# Fitting a minibinder to an ArsR family transcriptional regulator

How do you cover exposed nonpolar side chains on a set of helices while accommodating the charged groups beside them? That is the problem posed by this site on an ArsR family transcriptional regulator from a candidate division WOR-3 bacterium. All structures here are computed, and each outcome reflects a model's assessment of the interface rather than a measurement.

Target sequence: MHIKIMPRMGDIFSALANPVRLKIITLLSRNERCVCEIAVAIKRERSVTSRYLASLAQVGLLKSRRKGKMVLYRLKDKRVLKLLSIGQDMIKNPVKRQREER

Starting binder, 65 residues: DYERLYRGFYYAGRYLNSAEDLKEAGVSEAEIRRALRRYERKMKRISERFFRIFKRMAERILNED

## Round 1: Y6I

With Y6I, the modelled interface improves. In the binder's first helix, Tyr6 lies against target Ala17 and Pro19. Ile6 keeps both and also reaches Asn18 and Leu22, so a compact, branched side chain seems to suit this largely nonpolar patch. This variant becomes the running best.

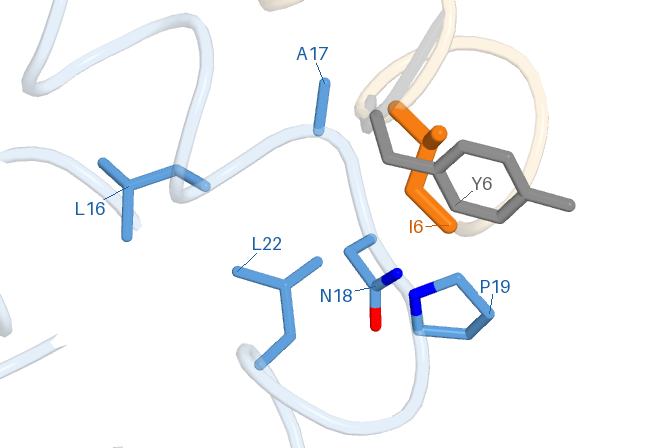
Y6I beside target Ala17, Asn18, Pro19 and Leu22, with the old side chain gray, the new one orange and target residues blue. The close-ups each come from a single predicted structure, whose polar contacts are dashed; the text counts only contacts that most of the models share.

## Round 2: S47T/F54L

S47T/F54L brings a large predicted loss and is dropped. Binder Ser47, in a loop, hydrogen-bonds to the backbone of target Met90, whereas threonine only grazes that residue. In the third helix, Leu54 still meets target Phe13, but without an aromatic ring. Either change could be responsible.

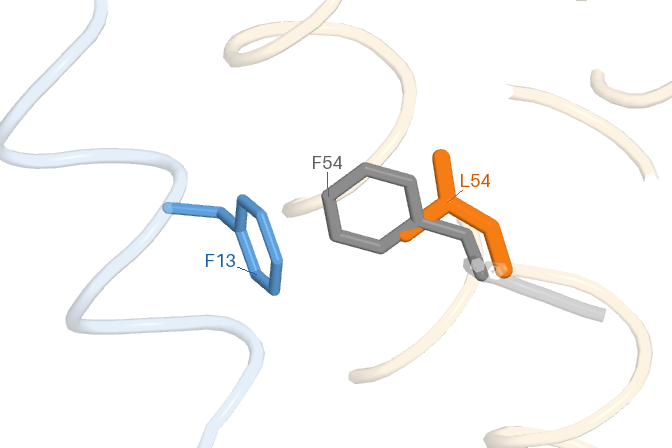
F54L next to target Phe13.

## Round 3: I53R

I53R is computed to be favorable and joins the running best. This third-helix position trades contact with target Met90 for Ile86, while binder Arg4 moves from target Ile91 to Met90. Arginine can pack with its aliphatic stem and leave its charge in water, which may suit this spot, though the contacts offer no clear explanation.

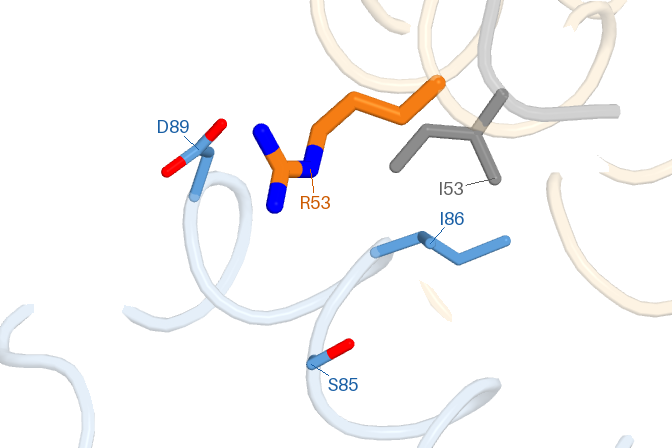
I53R near target Ser85, Ile86 and Asp89, with the old binder laid onto the new pose.

## Round 4: E20H

The modelled interface deteriorates with E20H. Binder Glu20, in the first helix, forms a salt bridge with target Arg8. Histidine hydrogen-bonds to that arginine and rests against it, but a mostly neutral ring is probably a poor replacement for an opposite charge. Glu20 stays.

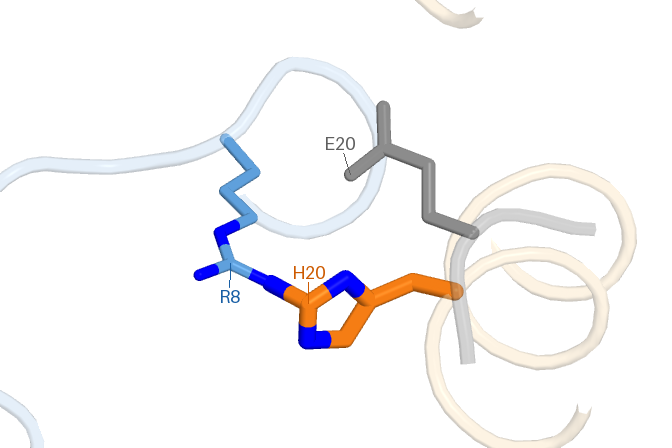
E20H beside target Arg8.

## Round 5: N17D/I61M

N17D/I61M is computed to be strongly unfavorable and is discarded. Binder Asn17 hydrogen-bonds to target Arg8 and Asp11, and binder Ile61 touches target Met9, but the variant yields no reliable pose. Aspartate lacks the amide's donor group and could repel Asp11, although Met61 may contribute too.

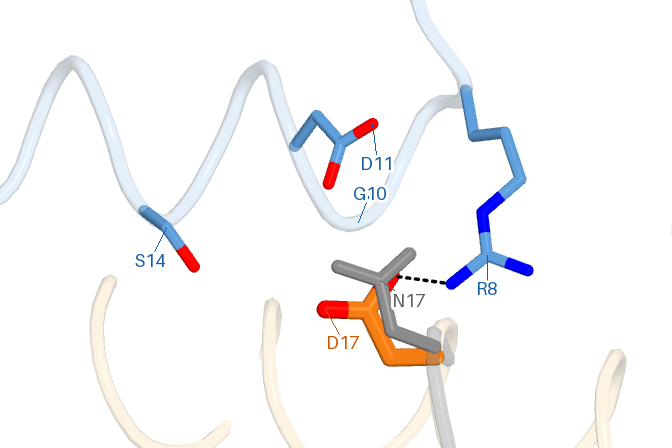
N17D with target Arg8, Gly10, Asp11 and Ser14.

## Round 6: L16A/E20K

A large predicted loss rules out L16A/E20K. Binder Leu16 sits against target Met9, Gly10 and Phe13, while alanine merely brushes the first two. Binder Lys20 replaces the salt bridge to target Arg8 with a like charge nearby. Lost packing and repulsion are both plausible, and their shares cannot be separated.

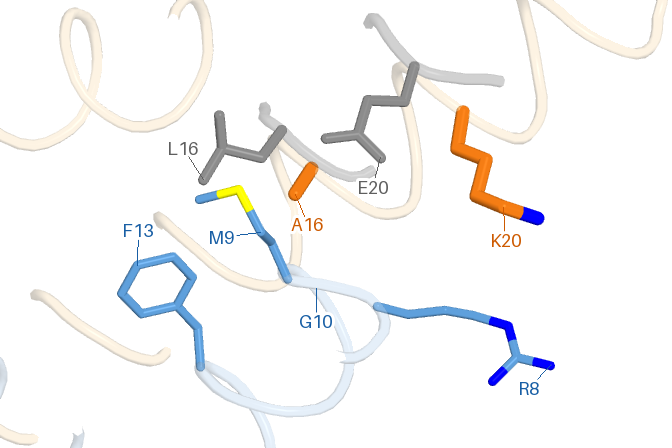
L16A/E20K near target Arg8, Met9, Gly10 and Phe13.

## Round 7: R4L

R4L leaves the modelled interface essentially unchanged and is not adopted here. Near the binder's N-terminus, Arg4 leans on target Met90, and leucine only skims Met90, Pro94 and Val95. A salt bridge appears between binder Arg53 and target Asp89, with no evident net benefit.

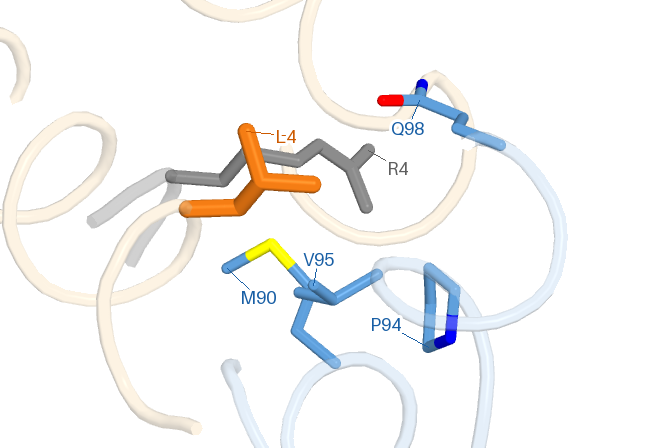
R4L near target Met90, Pro94 and Val95.

## Round 8: G13H

G13H is predicted to weaken binding sharply. Binder Gly13, in the first helix, lies just within reach of target Gly10, Phe13 and Ser14. Histidine presses against them, while binder Phe50 and Met57 lose contacts elsewhere. The helices probably approach too closely here to admit a ring, and glycine is retained.

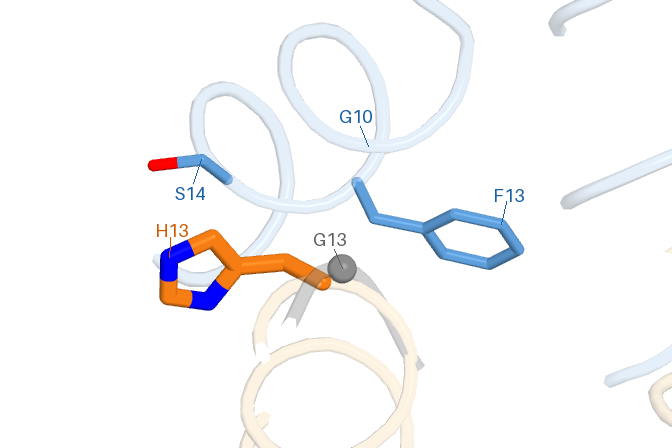
G13H against target Gly10, Phe13 and Ser14.

## Round 9: A12L

A12L is computed to be unfavorable, so alanine remains. Both side chains touch target Phe13 from the binder's first helix, but with leucine the pose shifts and the N-terminal contacts rearrange. The extra bulk seems to displace the binder instead of filling a gap.

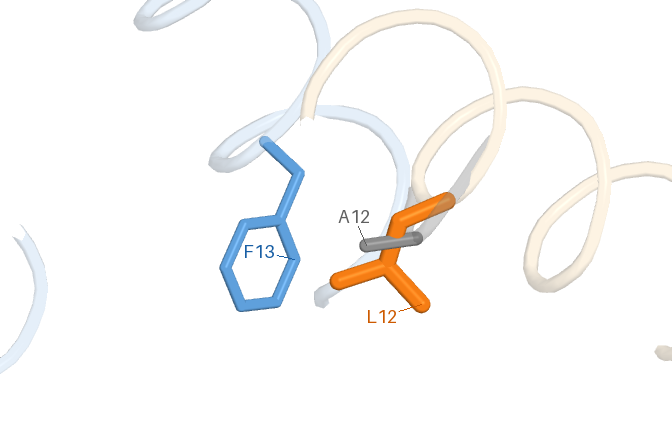
A12L beside target Phe13.

## Round 10: L16Y

With L16Y the modelled interface deteriorates severely, and the running best stands. Binder Leu16 nestles against target Met9, Gly10 and Phe13, but with tyrosine the model finds no dependable placement. Taken with the alanine variant, this suggests a space suited to a medium-sized aliphatic group.

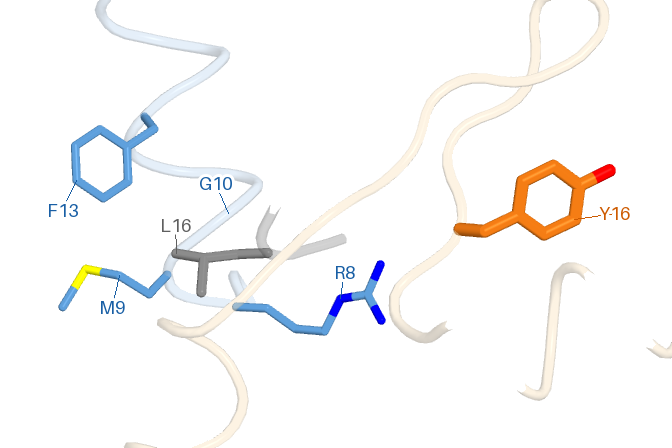
L16Y laid onto the earlier design's pose, near target Arg8, Met9, Gly10 and Phe13.

## Round 11: R4L/G8L

R4L/G8L is predicted to strengthen binding, and both substitutions are carried forward. Binder Gly8 has no consistent partner, but now Leu4 and Leu8, a helical turn apart, both meet target Ile91. The backbone of binder Asp1 also hydrogen-bonds to target Gln88. Since R4L alone makes little difference, Leu8 probably supplies the gain by covering nonpolar surface, either alone or together with Leu4.

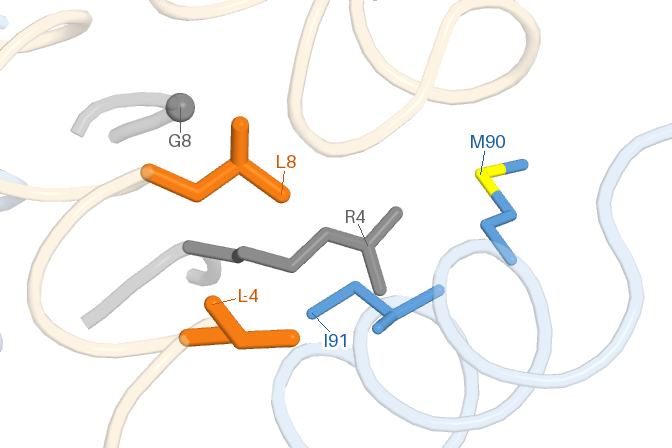
R4L/G8L beside target Met90 and Ile91.

## Round 12: Y2L/I6R

Y2L/I6R gives a predicted loss and is set aside. Binder Tyr2, in the N-terminal loop, spans target Leu22 and Gln88, whereas leucine touches Lys23 instead. Binder Arg6 keeps target Ala17 and Pro19 and adds Asn18, but loses Leu22. Poorer coverage of Leu22 from either position could matter, as could the loss of binder Asp1's hydrogen bond.

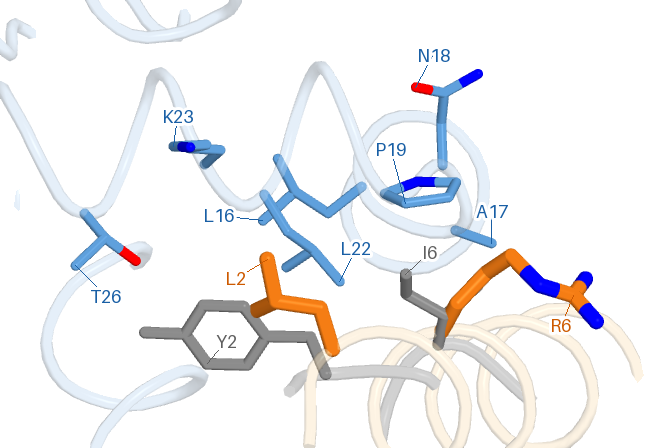
Y2L/I6R near target Ala17, Pro19, Leu22 and Lys23.

## Round 13: F54Y

F54Y is computed to be highly unfavorable, and Phe54 stays. The binder's ring still meets target Phe13, but the hydrogen bonds from binder Asp1 and Ser47 disappear. The added hydroxyl may be hard to fit in nonpolar surroundings, disturbing the interface farther away.

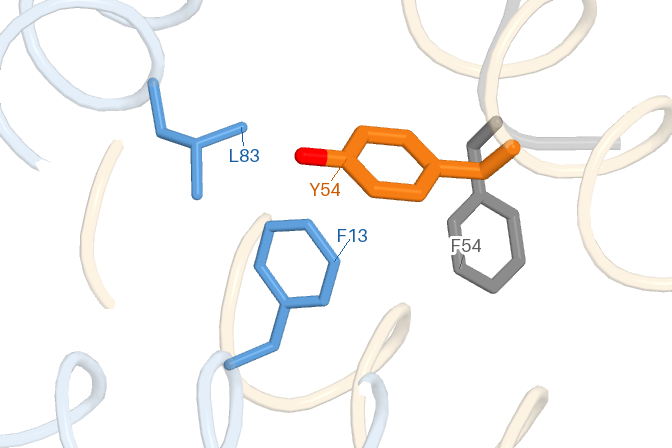
F54Y near target Phe13 and Leu83.

## Round 14: Y2I

The modelled interface deteriorates with Y2I, which is not kept. Isoleucine holds on to target Leu22 but loses Gln88, and binder Asp1's hydrogen bond to Gln88 goes too, as in round 12. Tyrosine's long, flat side chain apparently bridges these target residues better than either aliphatic replacement.

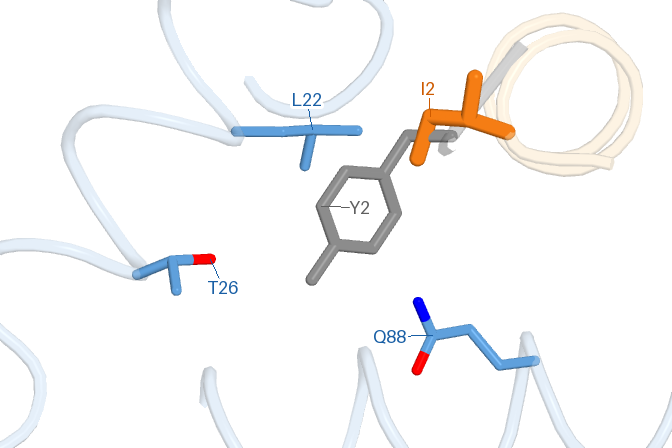
Y2I near target Leu22, Thr26 and Gln88.

## Round 15: R49W

R49W is predicted to weaken binding. From the binder's third helix, Arg49 forms a salt bridge with target Asp89, hydrogen-bonds to the Asn93 backbone and lies along Met90 and Pro94. Tryptophan instead contacts Ile86 and Lys96 in a shifted pose. That packing seems not to repay the lost polar interactions, and arginine is retained.

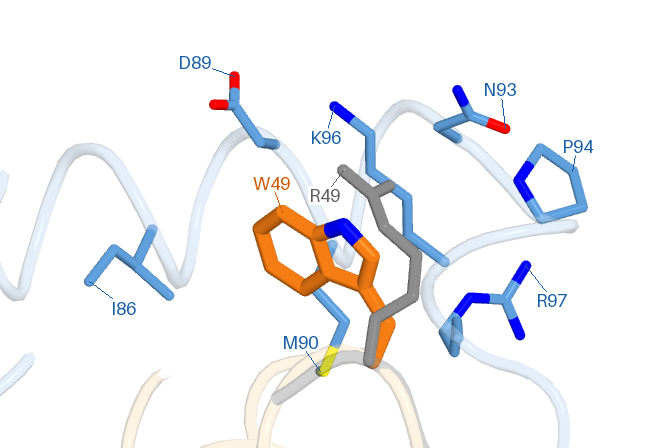
R49W among target Ile86, Asp89, Met90, Asn93, Pro94 and Lys96.

## Round 16: M57Q

M57Q is computed to be about neutral, leaving the running best as it is. Binder Met57, in the third helix, touches target Met9 and Phe13, while glutamine makes no lasting contact. This packing appears dispensable.

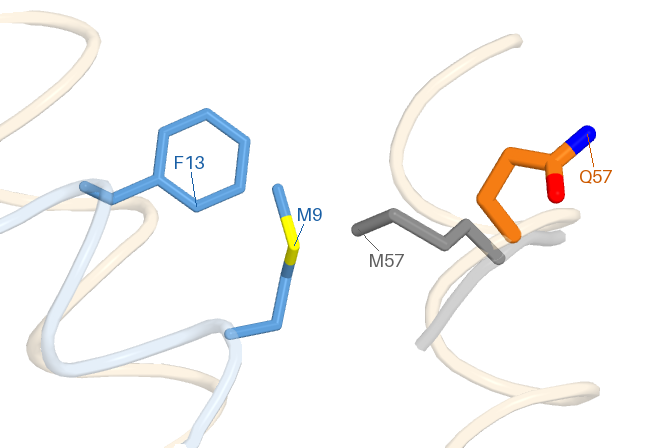
M57Q near target Met9 and Phe13.

## Round 17: F9L

F9L produces a predicted loss and is not taken up. Binder Phe9 reaches from the first helix to target Phe13, Leu16, Ala17, Leu83 and Leu84. Leucine loses Leu83 and Leu84, suggesting that it is too short to span this hydrophobic patch.

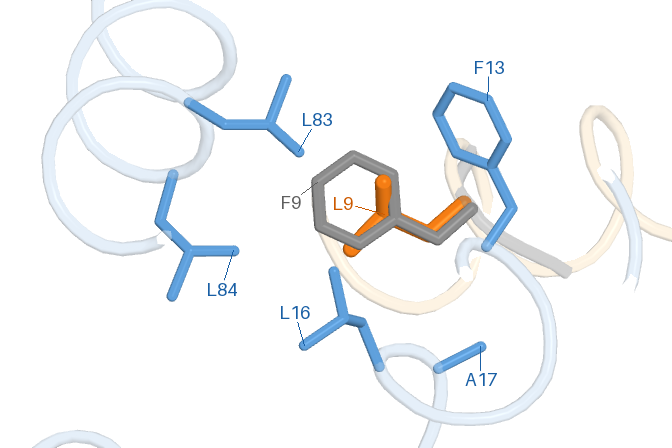
F9L among target Phe13, Leu16, Ala17, Leu83 and Leu84.

## Round 18: G13T/I46F

G13T/I46F is computed to be very unfavorable and is dropped. Binder Gly13 lies close to target Gly10, Phe13 and Ser14, and Ile46, in the second helix, grazes target Ile91. The variant has no trustworthy pose. Crowding by threonine would agree with the histidine result, but Phe46 cannot be excluded as a cause.

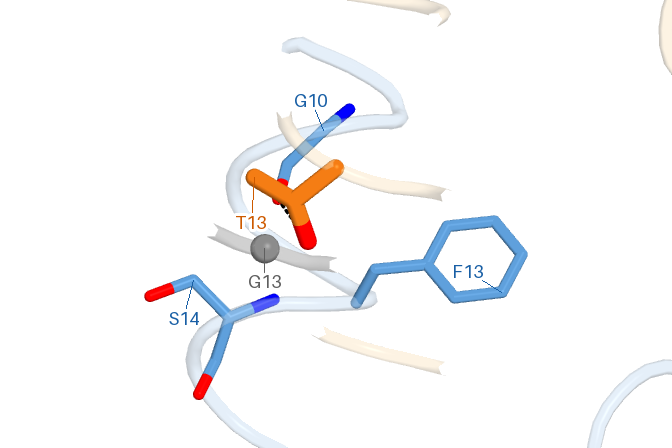
G13T near target Gly10, Phe13 and Ser14.

## The overall best

The round 11 design, carrying R4L/Y6I/G8L/I53R, shows a large predicted gain over the start and a confidently modelled interface.

Final sequence: DYELLIRLFYYAGRYLNSAEDLKEAGVSEAEIRRALRRYERKMKRISERFFRRFKRMAERILNED

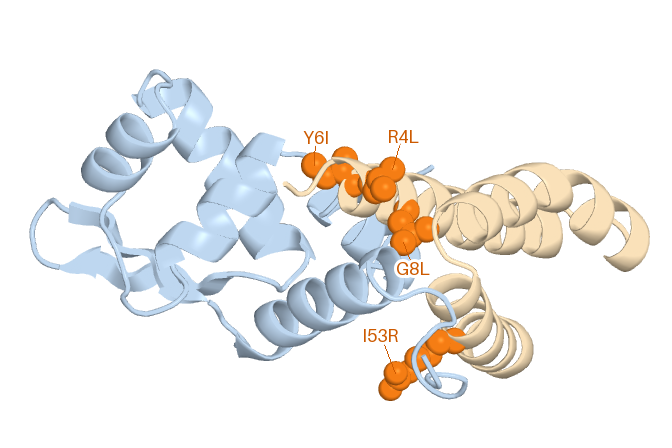
The final complex, with the target pale blue, the binder pale orange and side chains that differ from the start as orange spheres.

## What this target wants

The predictions favor a closely fitted hydrophobic center. Around target Phe13, that means phenylalanine at binder positions 9 and 54, leucine at 16, and minimal bulk at 12 and 13. Toward the binder's N-terminus, they favor Leu4 with Leu8 against target Ile91, Ile6 against target Pro19 and Leu22, and Tyr2 reaching target Gln88.

At the edges, they favor complementary charge: binder Glu20 facing target Arg8, and binder Arg49 facing target Asp89. Arginine also outperforms isoleucine at binder position 53, while 57 tolerates glutamine. Binder Asn17 and Ser47 make hydrogen bonds that look worth preserving, though neither is changed on its own.

The computed results argue against crowding the close approach between helices, adding a hydroxyl to binder Phe54, shortening binder Phe9, or trading those salt bridges for packing.